The target is a protein kinase domain-containing protein from Caenorhabditis.

Target sequence: MTMMAGSGIPYWYPYINYMSLGPYLGKNPIRCYTEGTLINRRYRVESRLGYGSYATVFKVCDSFDNDAIYAAKVARKIDDNNGYFGKEVGVLEKCVGLVHWPQMKTHFETPSYRIIILSLEGESMSAVLGRKPNKFFTNQNCLRISYALTTALHSLHRIGYVHRDLHHDNVMLKKVGEELVVRVIDLGQSTPSHPRQKCDFHAYSTSYHVLIGKEYCERDDLVSSIYLIADVAGAQIFDTEKYSLIDAKKRFHESPSSFFSGEEKWMSQLISIFDKMDCDQKNSDMAPIWTIYKHAIPEVSPTSPIQFKEVCCGVVMVD

Starting minibinder: MRERIERAIRLIFKLLREFRDSKYIKIYLRLKNFRFNAFKRDGKFFLHIKDEEENEEELYEIEV

Co-folded model of the target and the binder:
């Protein structure tokens, strides 16, 4: 059963005073790019992968290169009032060769649009979780994914950037050979880590430190990653029925060990270390963090392969 | 399930009000096979709901 179409939502949610915009494709501002259309007379649109605050993402094939498959991130020039395209291009240029980050093939403009052609990164954690009977990953896979995500963020931090927008749709699981590799996407909110700035962007994943007014630093990406991993592990760390989000986060940071039990306590150990990171230091010592990961689950290496089964081409079931 | 979806939507509106003074807002929530994405675009608020199991989605313009 679906809740889609306006009839499903309006009759049981009295606060929505709205009009339905219909299926996502029908309200896509990039209407000229439908299946079969050529972007820049070269990249044939296969399907739409996503829609965001400034851009739409398509799966495309390169008609000049044996139909090689890419993602095309397309923004209307009129929608790019805050320079998101230029910021993302700049970060992507520095991500060349980094294992966990998208690889930019090229970027260009047409009269109305700005386009980035990127490696295709598989499926989001949201998509994978959405088809599971249990909507969470095992503790062992959460450890593996968390380690890979921390490694990815560390590599971004080392080139001088922070991500700022971690969530289920921005962490991808890509099949490479027989293994799943974690990829992190959407650098549209990414900024240089210096000079430090207060963040005018707020999300559910925003660290407690930023919510109380501290400047964004590398710690805050790492804190956000644990909020995300705790959620996909099935842990209930924010009681937003009883508390505001900021108060729920305050309670979590004051006593993180009380929110995890048994095999999951490694997450509380990580939050405790992240909270102590000195945002005034240029290079944070990651050794304590790697040590926590190494010893988190006896006889399980955080670098061991993510456990999954491929159920059909490109569709995986992850433990 | 309808009760859980209603609670998720209530939480989204609560968070939008908590963040109302922020220049940019993005709220992603996951509930079982459902994804919720609330955001600003062109000074207006939107709620995107996707059912990952049925691969169905809807985008609503909302008032906060």

All structures and binding outcomes here are computed predictions, not measurements.

Round 1 makes two swaps, Y28T and Y60V, and the resulting binder is predicted to match the starting design. On the binder's first strand, Tyr28 rests against the target's His167 and Asp169, while the shorter threonine reaches only His167. On the fourth strand, Val60 trades a glancing contact with target Tyr18 for packing against Trp12. Loss and gain may cancel, and the starting design remains the current lead.

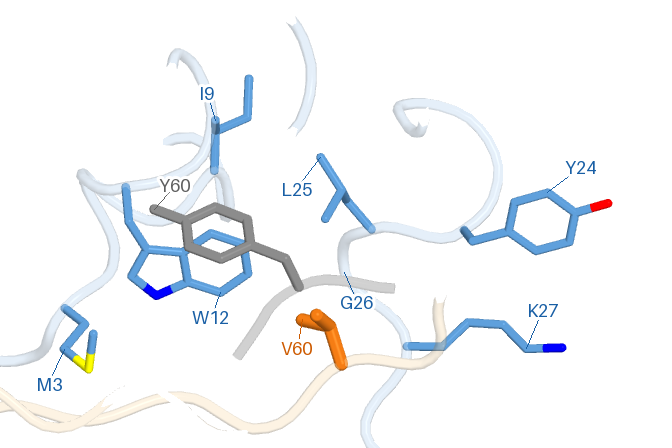
Y60V near target Trp12 and Tyr24, with the old side chain in gray, the new one in orange and target residues in blue. Each close-up shows one of several predicted models, with close polar atoms joined by dashes; the description keeps to bonds found in a majority of the models.

In round 2, K50I likely makes binding neither tighter nor looser than the current lead's. Lys50, on the binder's third strand, has no stable partner, whereas isoleucine settles against target Tyr51. But the binder shifts, and its Arg30 loses hydrogen bonds to target Lys135 and His168, perhaps offsetting the new contact.

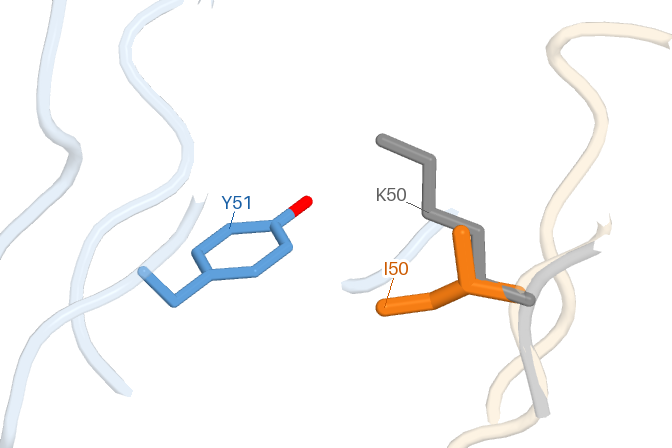
K50I beside target Tyr51, with the old binder overlaid on the new pose.

Round 3 brings the I5Q and E54D variant: no predicted gain, no predicted loss. Ile5 in the binder's helix leans on target Trp12, and glutamine gives that up as the pose moves. Loop position 54 finds no lasting partner with either acid. The Ile5 contact looks dispensable here.

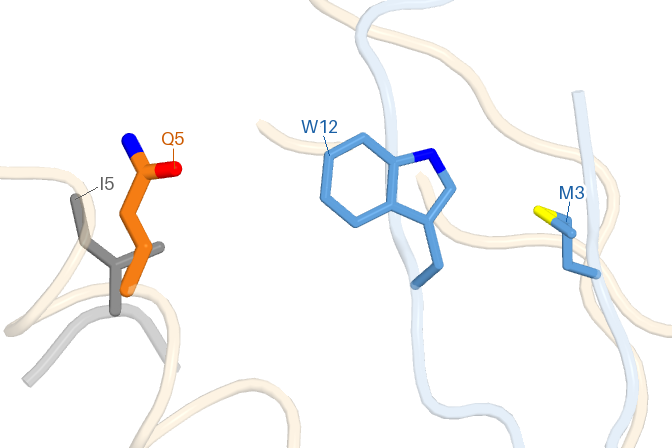
I5Q with target Met3 and Trp12.

If we introduce F34K and L59F in round 4, we can expect steady binding. Phe34, on the binder's second strand, only grazes target Met3, so lysine has little to lose. On the fourth strand, Phe59 keeps leucine's contact with target Tyr24 but exchanges Tyr51 for Leu25 in a shifted pose. Neither swap is kept.

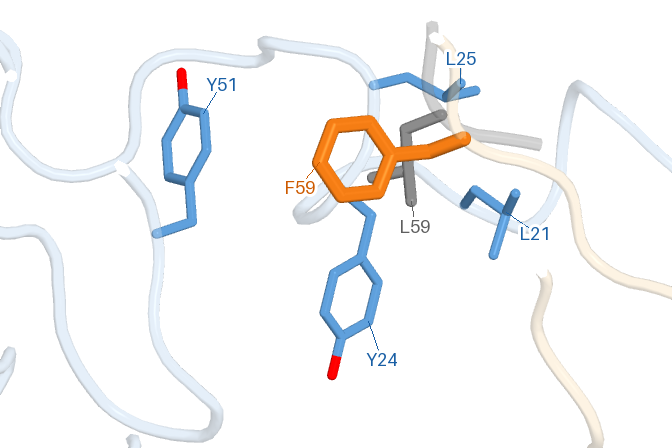
L59F among target Leu21, Tyr24, Leu25 and Tyr51.

Predicted affinity after round 5's Y60M: unchanged. The flexible methionine lies against target Trp12 and Leu21, where tyrosine only brushed Tyr18. Elsewhere, binder Tyr24 loses its hydrogen bond to target Asn82. As in round 1, extra nonpolar contact at this position brings no net benefit.

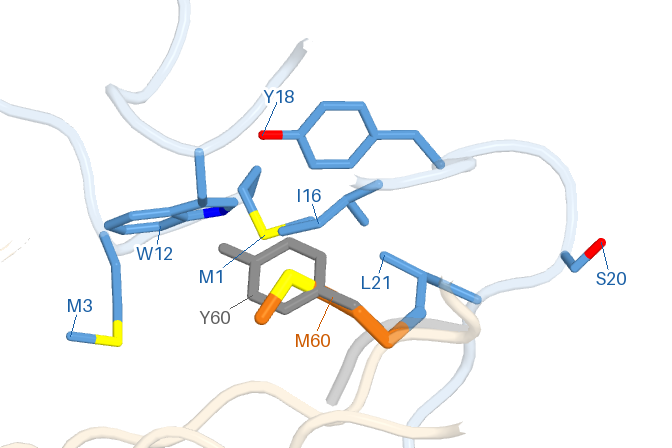
Y60M with target Trp12, Tyr18 and Leu21.

In round 6, the binder with E63M matches the current lead in the predictions. Glu63, near the binder's tail, has no regular contact, and methionine merely skims target Met19 and Ser20. A greasy side chain probably needs more burial than that to pay off.

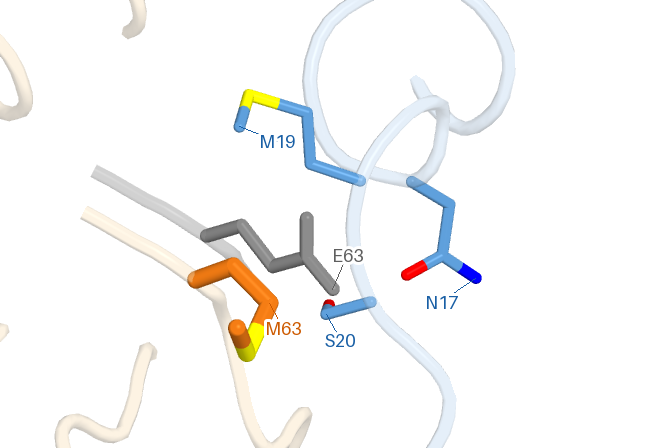
E63M near target Asn17, Met19 and Ser20.

Round 7's L15F likely leaves the binder neither tighter nor looser. Leu15 in the helix sits against target Tyr204 and Leu245. Phenylalanine keeps both and reaches Ala203 too, while binder Tyr24 slips off target Tyr84. The ring seems tolerated in this setting, but leucine stays.

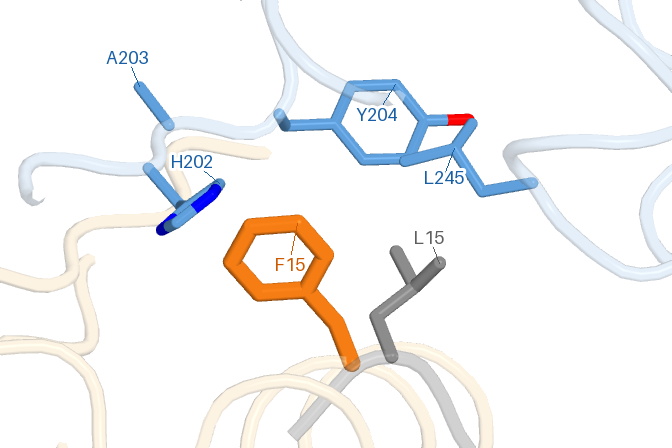
L15F with target Ala203, Tyr204 and Leu245.

Round 8 offers the E53K and E57S variant: no gain, no loss in modelled binding. Lysine at loop position 53 drops faint contacts with target Gly130 and Lys135. On the fourth strand, Ser57 grazes target Tyr51 where glutamate grazed Arg48. Both positions appear too peripheral for their charge to matter much.

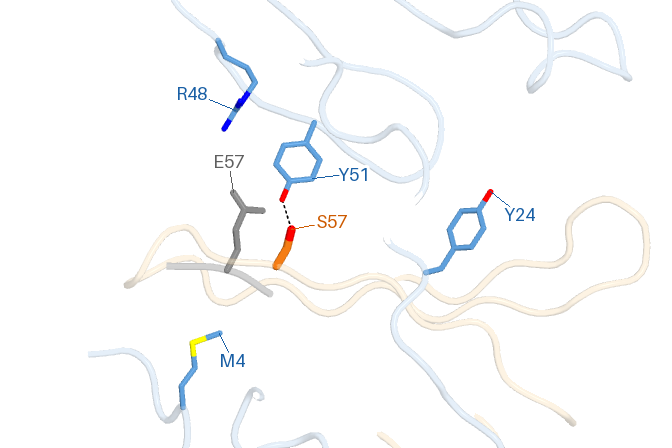
E57S near target Tyr24, Arg48 and Tyr51.

If we introduce L29I and K32R in round 9, the prediction is tighter binding. On the binder's first strand, Ile29 loses leucine's contact with target Tyr204. In the following loop, Arg32 lies against target Lys135, which lysine hardly reached. Since both partners are positive, any benefit there probably comes from arginine's broader packing surface. Neither swap is tested alone, so neither gets sole credit, and both enter the current lead.

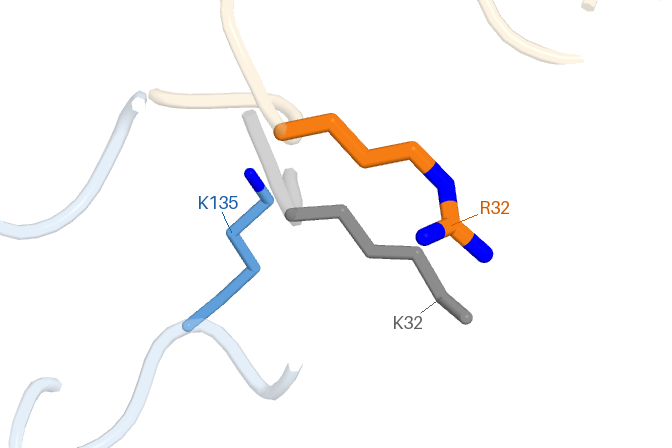
K32R beside target Lys135.

Computed affinity after round 10's L11R: improved. Leu11 in the helix simply rests on target Thr240. Arginine hydrogen-bonds to that threonine and lies against Glu241, so a long, positive side chain plausibly suits this polar, acidic loop. The pose also shifts, bringing binder Ile9 onto target Ile16 and binder Leu15 onto target Thr240. The swap is carried forward.

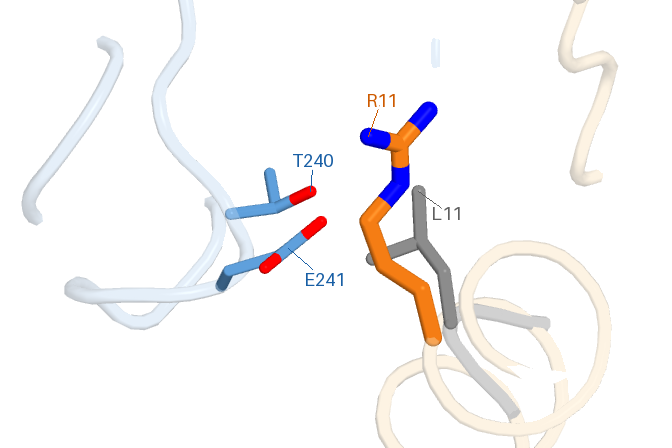
L11R with target Thr240 and Glu241.

Round 11 revisits L15F, and this binder is predicted to underperform the current lead. Leucine now touches target Tyr204, Thr240 and Leu245; phenylalanine keeps Leu245 but moves toward His202 and Ala203. Next door, binder Lys14 loses its hydrogen bonds to the backbone of target Thr240 and Tyr243. A swap that was harmless in round 7 is now rejected, perhaps because the shifted helix has less room for a ring.

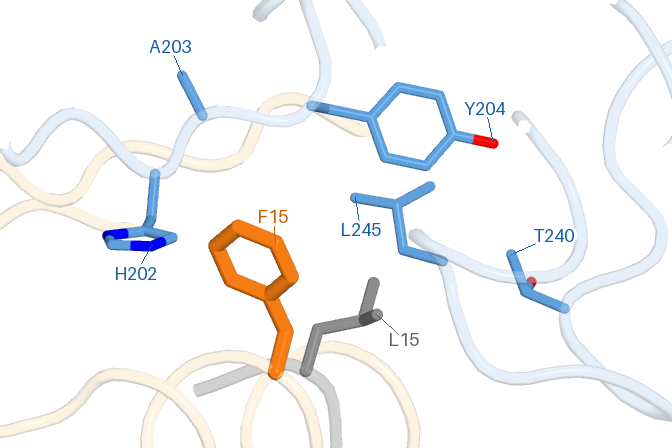
L15F among target His202, Ala203, Tyr204, Thr240 and Leu245.

In round 12, R2F likely makes the binder neither tighter nor looser. At the start of the helix, arginine and phenylalanine both lie against target Tyr15. The ring apparently offers nothing beyond what arginine's long side chain already supplies.

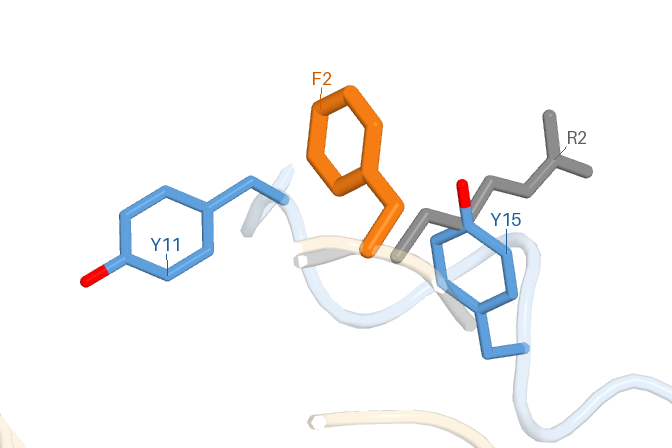
R2F with target Tyr11 and Tyr15.

Round 13 gives the E52F variant: a keeper, predicted to bind the target better. Both side chains at this binder loop position touch target Ser126, Ala127 and Gly130. These small, uncharged residues probably favor a flat ring over a carboxylate, which is costly to pull out of water. Binder Phe13 also gains contact with target Met19, and Phe52 joins the current lead.

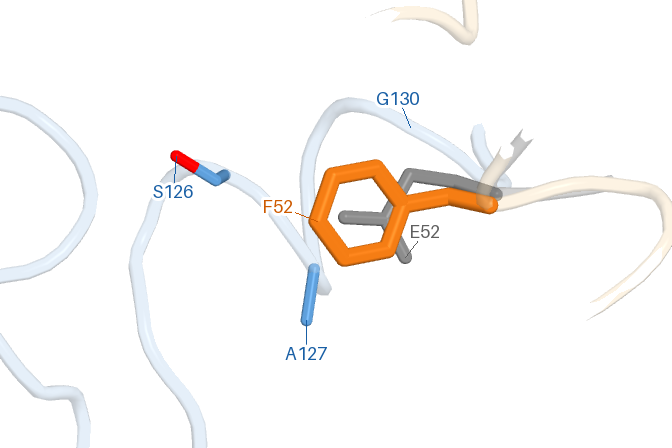
E52F with target Ser126, Ala127 and Gly130.

If we introduce I27N and F39Y in round 14, we can expect looser binding. On the first strand, Asn27 hydrogen-bonds to the backbone of target Tyr204, a residue isoleucine only brushed. On the second, Tyr39 adds hydrogen bonding to phenylalanine's contact with target Ser53. The binder's helix, however, loses ground: Lys14, Leu15 and Glu18 give up links to target Tyr243, Tyr204 and Ile246, respectively. The new bonds may not repay those losses or the cost of burying polar groups, and the pair is dropped.

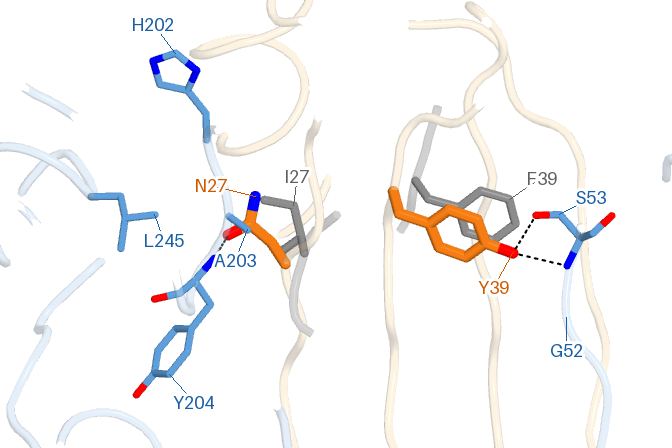
I27N and F39Y with target Ser53 and Tyr204.

Modelled affinity after round 15's F19L and Y28F: improved. In the helix, Leu19 keeps target His202 but lets go of Leu211, Leu245 and Ile246. Phe28 touches target His167 and Asp169 just as tyrosine did, suggesting the hydroxyl is unnecessary. The contacts, which mainly shrink, do not explain the gain. The swaps go forward together.

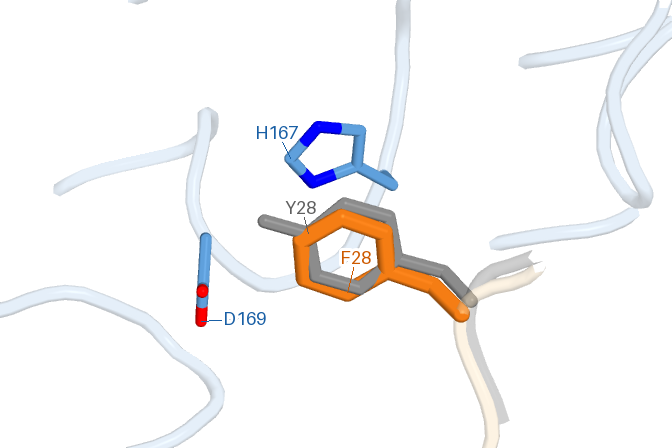
Y28F beside target His167 and Asp169.

In round 16, the binder with S22N and I25A is expected to match the current lead. In the loop after the helix, Asn22 preserves serine's hydrogen bond to target His202 but not the one to the Asp200 backbone. On the first strand, alanine skims target Phe201 and His202 as lightly as isoleucine did, so bulk seems unimportant there. Neither swap is retained.

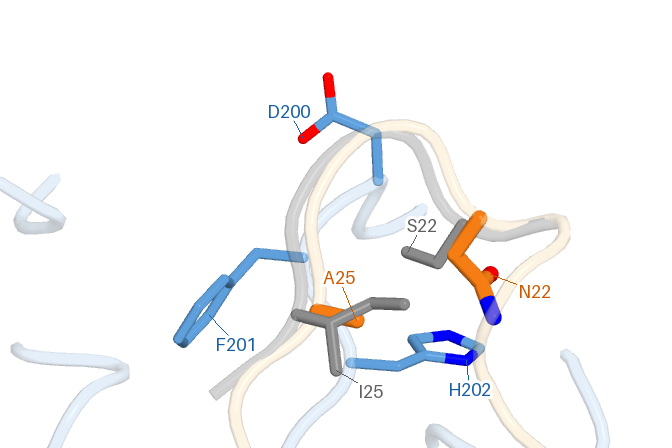
S22N and I25A with target Asp200, Phe201 and His202.

Round 17's R4E and F13I likely make binding neither tighter nor looser. Helix position 4 has no stable partner with either charge. Ile13 has less contact with target Met19 than phenylalanine did, while binder Glu63 gains a backbone hydrogen bond to that methionine, possibly compensating. The current lead stands.

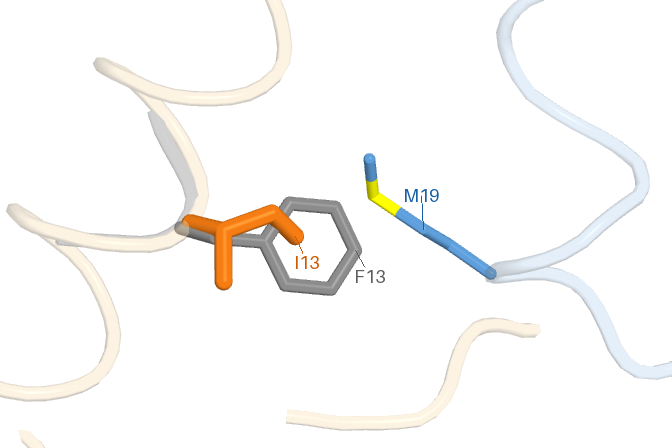
F13I beside target Met19.

The best design overall comes from round 15 and carries L11R, F19L, Y28F, L29I, K32R and E52F. It is predicted to bind far better than the start, with a confidently modelled interface.

Final sequence: MRERIERAIRRIFKLLRELRDSKYIKIFIRLRNFRFNAFKRDGKFFLHIKDFEENEEELYEIEV

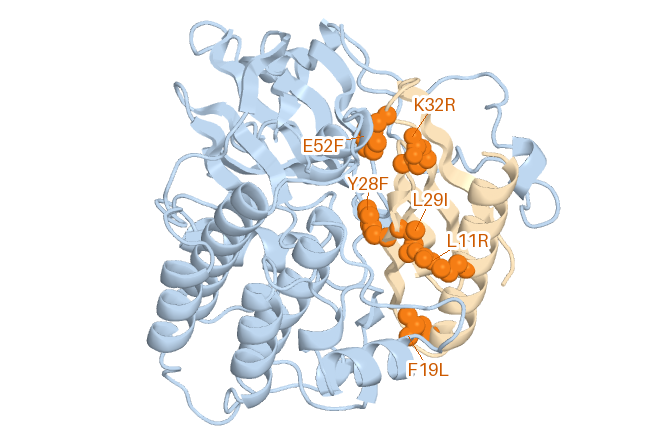
The whole final complex, with the target in pale blue, the binder in pale orange and side chains that differ from the start as orange spheres.

So what does this target want? The predictions favor a binder whose residues 22 to 26 run alongside target residues 200 to 204, held by backbone hydrogen bonds. Around that pairing, positive side chains meet acids: binder Lys26, Arg30 and Arg35 form salt bridges with target Asp165, Asp231 and Asp169, respectively. These were never swapped, so their importance is inferred from the structures. The binder's fourth strand adds backbone pairing, and its Tyr60 sits against target Trp12 and Ile16.

In the binder's helix, the predictions favor arginine at 11, although its direct contacts do not persist in the final model, where binder Arg7 pairs with target Glu241. They also favor leucine at 15, with Lys14 free to reach the target's backbone. At binder position 52, they prefer a nonpolar ring to an acid against target Ser126, Ala127 and Gly130. The binder's Ile29 with Arg32, and Leu19 with Phe28, are supported only as pairs.

The swaps to avoid are phenylalanine at 15 once the helix has shifted, and the polar combination of Asn27 and Tyr39. Both add hydrogen bonds somewhere while loosening binder Lys14's hold on the target, and both are predicted to weaken binding. Changes at the binder's fringes, such as positions 53, 54 and 63, bring no predicted benefit.